# A minibinder on the surface of a polyketide cyclase

The surface that this binder covered had two main parts. One was a strand with exposed backbone groups and a prominent tryptophan. The other was a helical patch rich in tyrosine, leucine and phenylalanine, with polar loops nearby. The target was a polyketide cyclase/dehydrase from Actinomycetes, and the binder was a helical protein of 80 residues.

Target sequence: MPVPSAELLHDTIDIDATPEQVWELISDLRRMPQWSPQVDSVRLREGFDRIELGAEFTHLNHEGDLKWTTHSTIVRFEPEQEIAFRIEENWVVWSFQTTPLPKGQTRLSQRRETPAGISDYSRELTEKYLGGQQAFTQVLRAGMRQTLEAIKAAAEQSDRTT

Starting binder sequence: MSSASAKNLTEAEATAAAQRIIDAFQEEDNLEKALAVIRENVSVLVVKKAVYVYAQQGGGKLSEEWEQVFQEGFRLLAQQ

Modelled complex:
């Protein structure tokens, strides 16, 4: 049997904007600080000059006064449909998908995939120090909802010109 | 050096120690420096902050080097 179900988190929001308008916002990872309160910046790594499959980024993140960097690679890129990036430190894949709805509206999906699984040791750390898997998952879901709401708000503004 | 014991670090002190662990990995790729920090700052609060940073990255497989720091922290805390 191939290895394993990855844990999947999935949330959606319906946006009164076209798939193209939503795509313009989500396809540029450098906008992530606008949606995600923990992200201070996302920049293309040296040697990359455009956002496309295989492009690599450095993320600067914070929580309170702690700061850390992570690195990502775009692993799926389908214009106006999907962008997915993998965090190289732990192989988590974050993705956004757009689905057209009637009347020019869009359903935006956000997913967190763990294709490499979650180790027993990582589960132990979460249980011991982070309040358990369910509590930690609720933190992740809250951040995902916040990100989706911020993208919706930006997409529905009348003067979206970036 | 002698066995370290757990410390009553303030929130700010634990944050500073956790930041030194992060910086040792990210600025110098230097496991031994990260280990030295945890050995000098044996505290549940430091371990928790470092675990939090790792877990915020998505909770996938720990890197071998992060795992060694956490294992060292656990070992030292168990010596209380």
């Amino acid at each position: 049997m191939p290895v394993p179900s990855a844990e999947l988190l999935h949330d959606t929001i319906d946006i009164d904007a076209t798939p193209e308008q939503v795509w313009e916002l989500i396809s540029d990872l450098r906008r992530m600080p606008q949606w995600s309160p923990q992200v201070d910046s996302v920049r293309l790594r040296e040697g990359f000059d455009r956002i496309e499959l295989g492009a690599e980024f450095t993320h600067l993140n914070h929580e309170g006064d702690l700061k850390w960097t992570t690195h990502s690679t775009i692993v799926r890129f389908e214009p106006e449909q999907e962008i997915a990036f993998r965090i190289e430190e732990n192989w988590v894949v974050w993705s956004f998908q757009t689905t057209p709805l009637p009347k020019g509206q869009t359903r935006l999906s956000q997913r967190r995939e763990t294709p490499a699984g979650i180790s027993d040791y990582s589960r132990e750390l979460t249980e011991k120090y982070l309040g358990g898997q369910q509590a930690f998952t609720q933190v992740l879901r809250a951040g995902m909802r916040q990100t989706l709401e911020a993208i919706k708000a930006a997409a529905e503004q009348s003067d979206r010109t970036t | 050096m002698s066995s370290a014991s757990a410390k009553n670090l303030t929130e700010a002190e634990a944050t500073a120690a956790a930041q030194r662990i992060i910086d040792a990995f990210q600025e110098e790729d230097n496991l031994e420096k990260a280990l030295a920090v945890i050995r000098e700052n044996v505290s549940v609060l430091v371990v928790k902050k470092a675990v939090y940073v790792y877990a915020q990255q998505g909770g996938g497989k720990l890197s071998e080097e992060w795992e060694q720091v956490f294992q060292e922290g656990f070992r030292l805390l168990a010596q209380q």

Every structure and binding outcome here came from a computational prediction, and none was measured at the bench. Each variant was built on the running best and compared with it, and all replacements were in the binder.

## The target's strand and its surroundings

Think of isoleucine in place of Gln26, in the binder's first helix, as a downgrade to predicted binding. The glutamine had rested against the target's Trp68 and Thr69, hydrogen bonding to both the backbone and the side chain of the threonine. This variant could not be placed reliably, but isoleucine's side chain can make neither bond, which probably mattered.

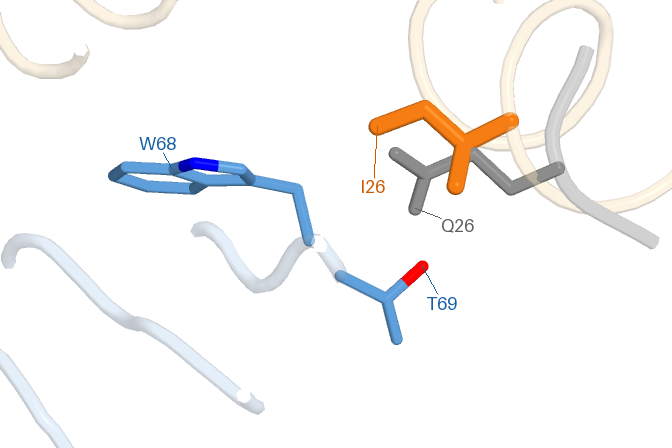
Isoleucine (orange) in place of the binder's Gln26 (gray), with the target's Trp68 and Thr69 in blue. Each close-up shows one of several predicted models, with close polar atoms joined by dashes; the text goes by what most predictions agree on, which may be fewer bonds.

The variant with lysine in place of Glu67, in the fourth helix, was expected to bind much as the running best did. Both side chains lay against the target's Tyr121, suggesting that charge counted for little there. Elsewhere, the binder's Gln57 lost contact with the target's Thr70 and Asn90. The lysine was not kept.

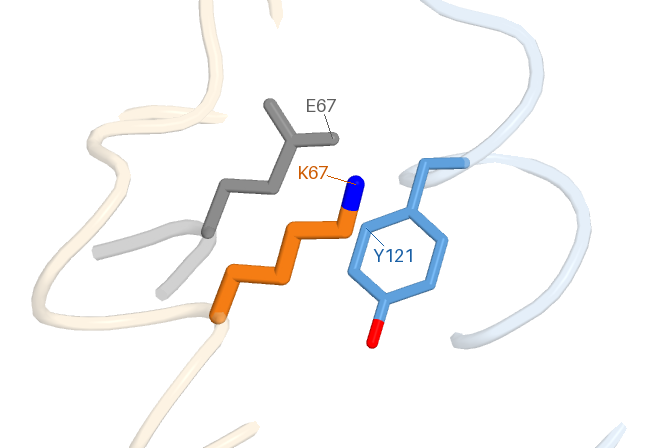
Lysine in place of the binder's Glu67, with the target's Tyr121.

With threonine in place of Gln26, predicted affinity worsened. Threonine only grazed the target's Thr69, giving up both hydrogen bonds and the contact with Trp68. It was polar, but apparently too short to bridge the gap as glutamine had.

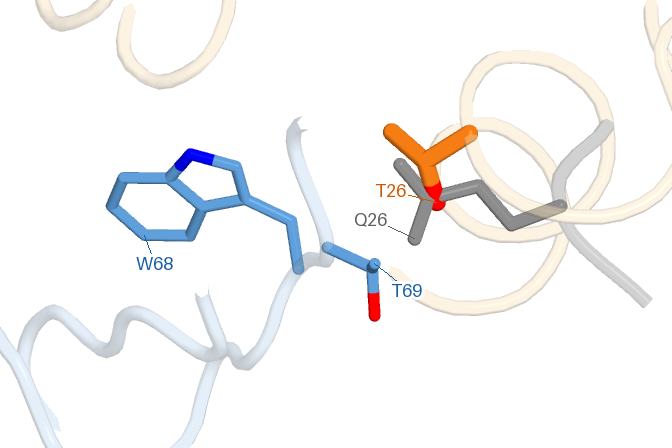
Threonine in place of the binder's Gln26, with the target's Trp68 and Thr69.

Tyrosine in place of Gln19, with isoleucine in place of Leu62, amounted to a large downgrade in modelled binding. From the first helix, Gln19 had hydrogen bonded to the backbone of the target's Lys67, while the loop residue Leu62 had touched the target's Tyr121. No dependable arrangement of the complex emerged, so loss of that bond was only a possible cause.

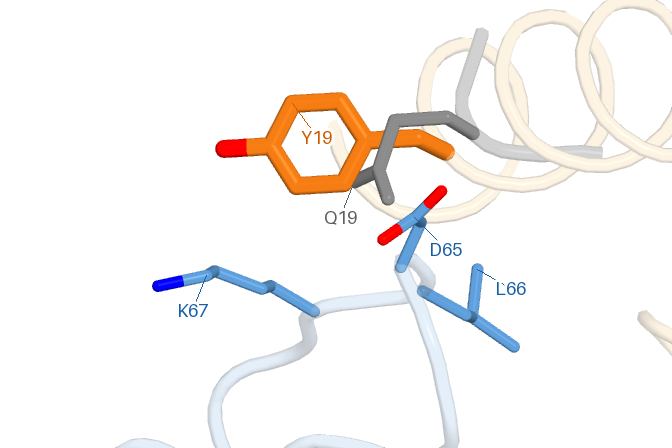
Tyrosine in place of the binder's Gln19, with the target's Asp65, Leu66 and Lys67.

## Around the target's Trp68 and Phe136

The variant with tryptophan in place of Ala55 and threonine in place of Gly59 was predicted to bind about as well as the running best. In the third helix, tryptophan kept alanine's contact with the target's Phe136, reached Leu130 and hydrogen bonded to Thr126. In the following loop, threonine traded glycine's backbone bond to the target's Ser122 for contact with Ile118. The extra contacts brought no net benefit, and the starting design remained the running best.

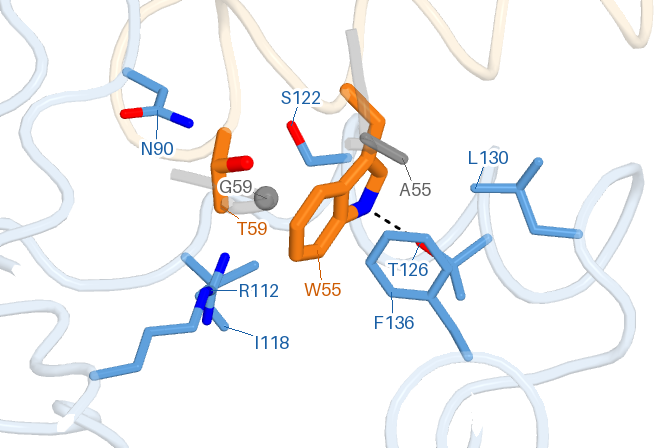
Tryptophan and threonine in place of the binder's Ala55 and Gly59, with target residues including Ile118, Ser122, Thr126, Leu130 and Phe136.

With methionine in place of Gln57, predicted affinity improved. At the end of the third helix, methionine still lay against the target's Trp68 and Thr70 and also reached Glu89, although a backbone hydrogen bond to Asn90 disappeared. A flexible, nonpolar side chain plausibly suited the tryptophan ring and threonine methyl group better than an amide had. This became the running best.

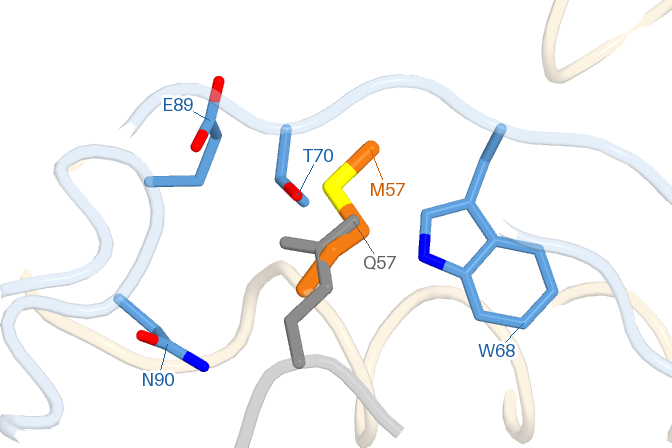
Methionine in place of the binder's Gln57, with the target's Trp68, Thr70, Glu89 and Asn90.

Think of threonine in place of Gln56, with asparagine in place of Gly59, as a step down in computed binding. The third-helix glutamine had touched the target's Trp68 and Phe136. Threonine kept Trp68 and made a backbone bond to Asn90, but fell short of Phe136. Asparagine merely brushed the target's Asn90, where glycine had lacked a stable partner. The binder's Tyr52 also lost its hydrogen bond to the target's Glu63, which may have contributed.

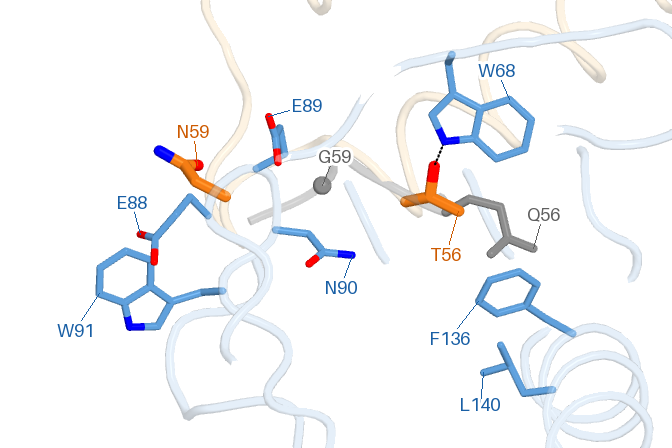
Threonine and asparagine in place of the binder's Gln56 and Gly59, with target residues including Trp68, Asn90 and Phe136.

The variant with histidine in place of Tyr54 and tryptophan in place of Gln56 was expected to bind roughly like the running best. Tryptophan retained the target's Trp68 and Phe136 and extended to Gln38, Val139 and Leu140. Histidine, however, lost tyrosine's contact with the target's Leu125 and scarcely reached Ser122, while the binder's Tyr52 lost its hydrogen bonds. Gains and losses may have cancelled, and neither replacement went forward.

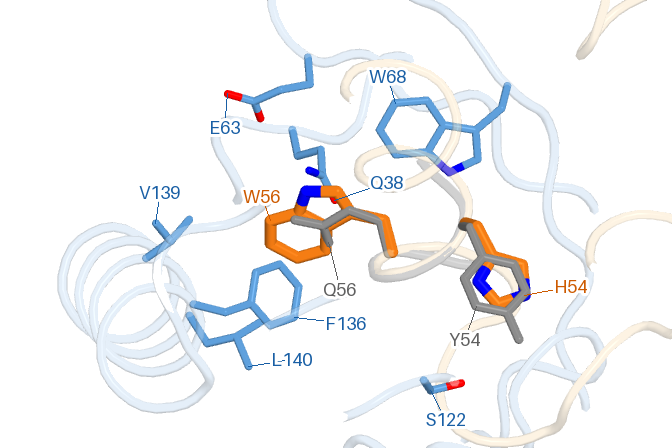
Histidine and tryptophan in place of the binder's Tyr54 and Gln56, with target residues including Trp68, Ser122, Phe136, Val139 and Leu140.

With valine in place of Gln26, predicted affinity fell sharply. Valine touched the target's Thr69 but lost the bond to its backbone, along with the contact with Trp68. As with isoleucine and threonine, a side chain branching close to the backbone seemed a poor substitute for a long one with an amide tip.

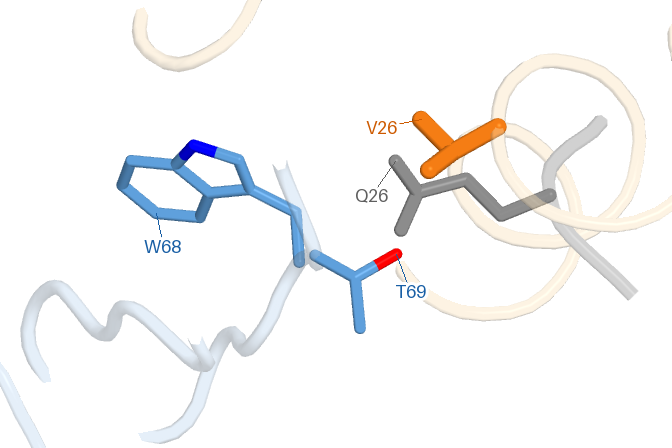
Valine in place of the binder's Gln26, with the target's Trp68 and Thr69.

## Across the helical patch and the strand

Lysine in place of Gln71, with tyrosine in place of Phe74, amounted to an upgrade in predicted binding. Both sat in the fourth helix. Lysine settled against the target's Tyr121, which glutamine had only skimmed, perhaps because a long, positively charged chain suits an aromatic ring. Tyrosine met the target's Lys128, whereas phenylalanine had met Leu125 and Tyr129, and the binder's Val44 picked up contact with that Tyr129. The pair joined the running best, with no way to divide the credit.

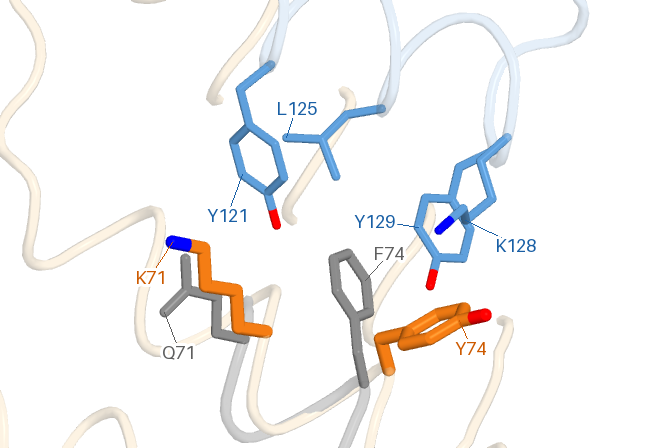
Lysine and tyrosine in place of the binder's Gln71 and Phe74, with the target's Tyr121, Leu125, Lys128 and Tyr129.

The variant with valine in place of Thr15 and phenylalanine in place of Gln19 was expected to bind far less avidly than the running best. In the first helix, threonine had touched the target's Asp65 and Leu66, and glutamine had bonded to the backbone of Lys67. The new complex was too uncertain to interpret, although once again a ring had displaced the amide that held the strand.

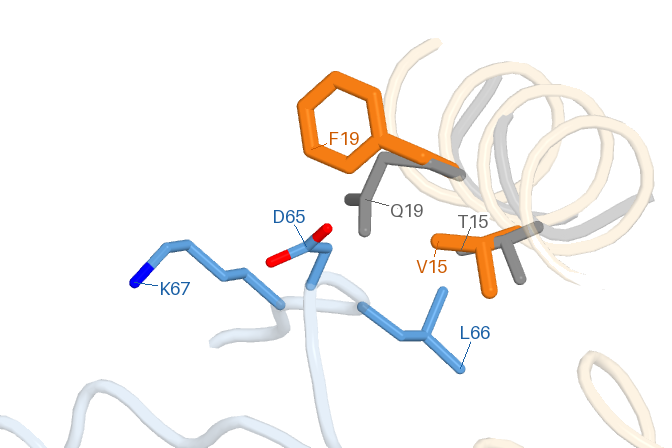
Valine and phenylalanine in place of the binder's Thr15 and Gln19, with the target's Asp65, Leu66 and Lys67.

With arginine in place of Gln26 and serine in place of Gly59, computed affinity worsened greatly. Arginine left the target's Thr69 to form a salt bridge with Glu89. Serine lost glycine's backbone bond to the target's Ser119 and made only glancing contacts around Arg112 and Ile118. Either replacement could have been responsible, but the salt bridge evidently did not cover the losses.

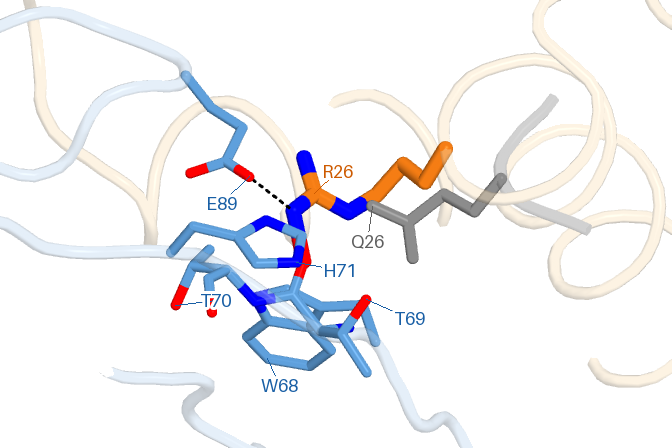
Arginine in place of the binder's Gln26, with target residues including Trp68, Thr69 and Glu89.

Think of isoleucine in place of Val47, with tyrosine in place of Phe70, as a major downgrade to modelled binding. Position 47, in the third helix, still touched the target's Tyr129, and position 70, in the fourth, still touched its Leu125. The binder's Gln56 slipped off the target's Phe136, but the contacts did not explain so large an effect.

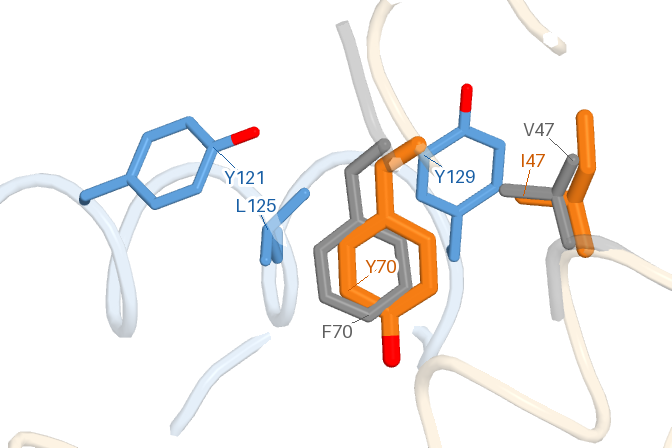
Isoleucine and tyrosine in place of the binder's Val47 and Phe70, with the target's Tyr121, Leu125 and Tyr129.

The variant with isoleucine in place of Val51 and lysine in place of Tyr52, both in the third helix, was predicted to bind much more weakly. Isoleucine kept the target's Tyr129 and Leu130 but lost Leu125. Tyrosine had hydrogen bonded to the target's Gln38 and Glu63 while resting on Leu130 and Phe136; lysine engaged only Glu63, forming a salt bridge. A charge probably could not do the work of both a ring and a hydroxyl, though isoleucine may have shared the blame.

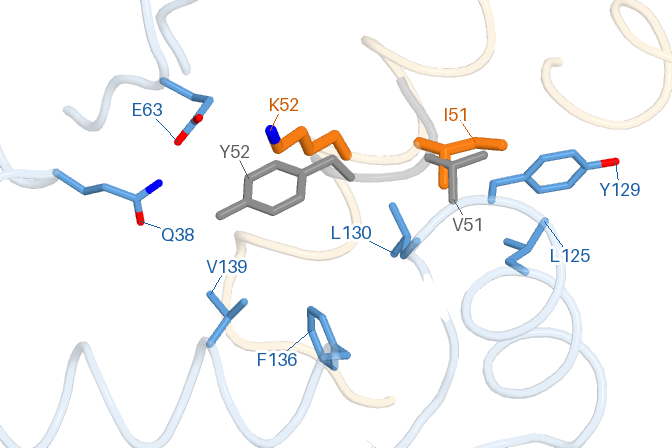
Isoleucine and lysine in place of the binder's Val51 and Tyr52, with target residues including Gln38, Glu63, Leu125, Leu130 and Phe136.

With tyrosine in place of Ile22 and alanine in place of Lys61, predicted affinity dropped steeply. The first-helix isoleucine had leaned on the target's Trp68, and the loop lysine on its Trp91. Disturbing either tryptophan contact might have mattered, but the binder's position was too doubtful to say.

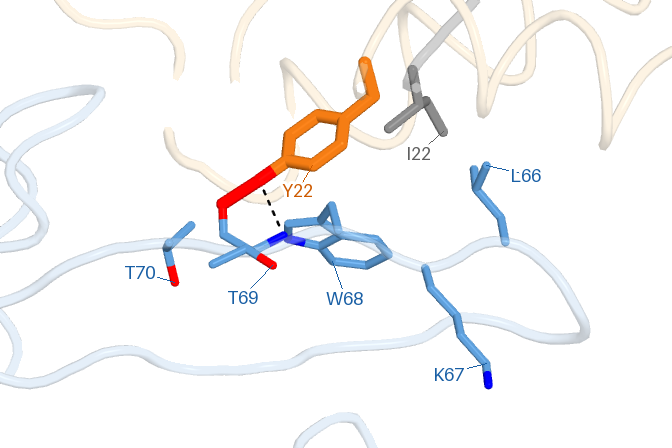
Tyrosine in place of the binder's Ile22, with the target's strand from Leu66 to Thr70.

## The binder's loop and fourth helix

Tyrosine in place of Leu62, with arginine in place of Lys71, was a step up in computed binding. Neither residue at position 62 had a lasting target partner, and arginine lay against the target's Tyr121 as lysine had. The binder's Gly60 gained a backbone-to-backbone hydrogen bond with the target's Glu89. A shift in the loop, or arginine's flat charged group beside the ring, may have helped. Both replacements entered the running best.

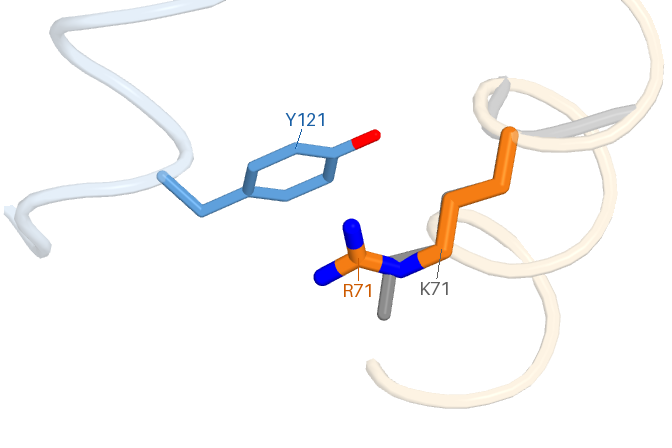
Arginine in place of the binder's Lys71, with the target's Tyr121.

The variant with glutamate in place of Gly59 and lysine in place of Arg71 was expected to bind far less tightly. Glutamate hydrogen bonded to the target's Ser119 and Ser122, whereas glycine had only grazed Glu89. Lysine hardly reached the target's Tyr121, however, and the binder's Val44 left the target's Tyr129. Since lysine had been tolerated earlier, a cost to the loop was plausible, though not isolated.

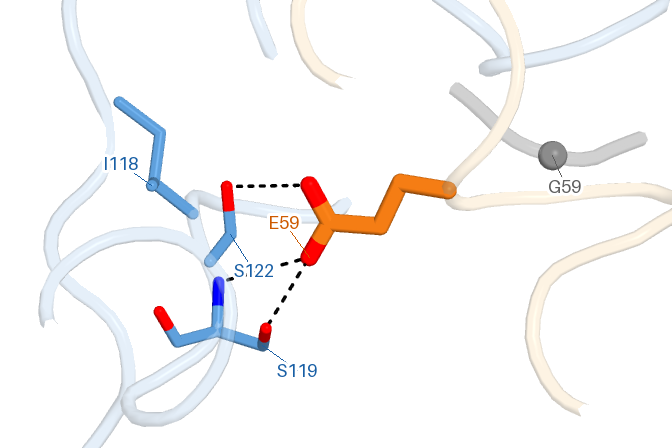
Glutamate in place of the binder's Gly59, with the target's Ile118, Ser119 and Ser122.

With histidine in place of Gly60 and tryptophan in place of Glu67, modelled affinity was much worse. Histidine lost glycine's backbone bond to the target's Glu89 and only skimmed that loop, while tryptophan kept the contact with Tyr121. The bond may have required a backbone shape that glycine adopts easily, although the bulky tryptophan could also have hurt.

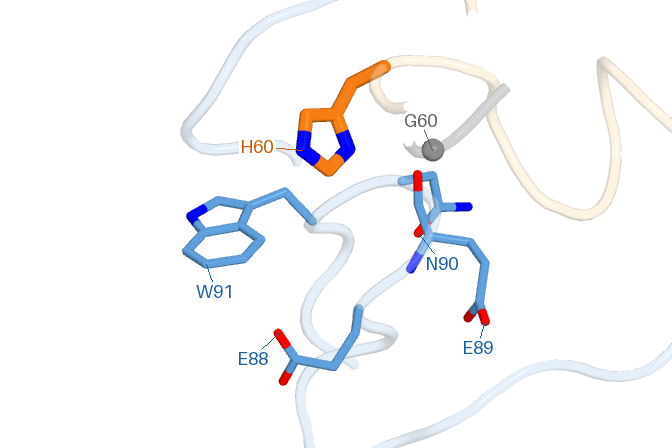
Histidine in place of the binder's Gly60, with the earlier binder overlaid on the new pose beside the target's Glu88, Glu89, Asn90 and Trp91.

## The whole interface

The best design overall carried methionine in place of Gln57, tyrosine in place of Leu62, arginine in place of Gln71 and tyrosine in place of Phe74. It was predicted to bind far better than the start, with a confidently modelled interface.

Final binder sequence: MSSASAKNLTEAEATAAAQRIIDAFQEEDNLEKALAVIRENVSVLVVKKAVYVYAQMGGGKYSEEWEQVFREGYRLLAQQ

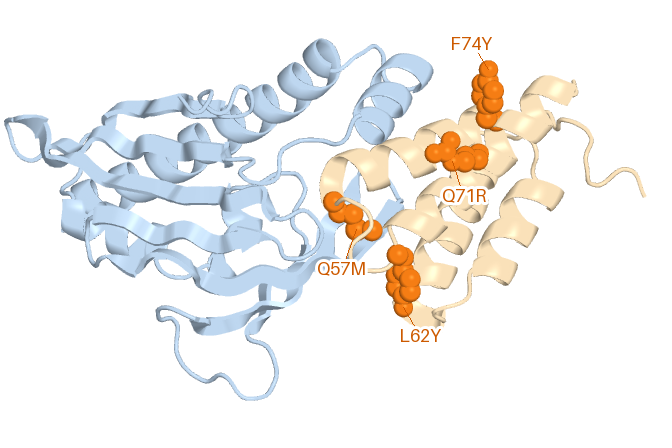
The final complex, with the target pale blue, the binder pale orange and the side chains that differ from the start as orange spheres.

So what did this target want from a binder? Along its strand, the predictions favored glutamines at binder positions 19 and 26, long enough to hydrogen bond to the backbone. The evidence was firmest at 26, which was changed on its own. Around the target's Trp68, they favored the binder's nonpolar Met57, alongside its Ile22 and Gln56.

Against the helical patch, the favored binder kept compact valines at 47 and 51, phenylalanine at 70, and a tyrosine at 52 that both packed and hydrogen bonded. It offered a long, positive side chain at 71 to the target's Tyr121, carried tyrosines at 62 and 74, and retained glycines at 59 and 60. These preferences came from paired replacements and were less certain individually.

The predictions argued against short, branched residues at binder position 26 and, more tentatively, against rings at 19 or large side chains in place of the loop glycines. They also gave no support to trading an established hydrogen bond for a salt bridge, or to adding bulk simply because it touched more of the target.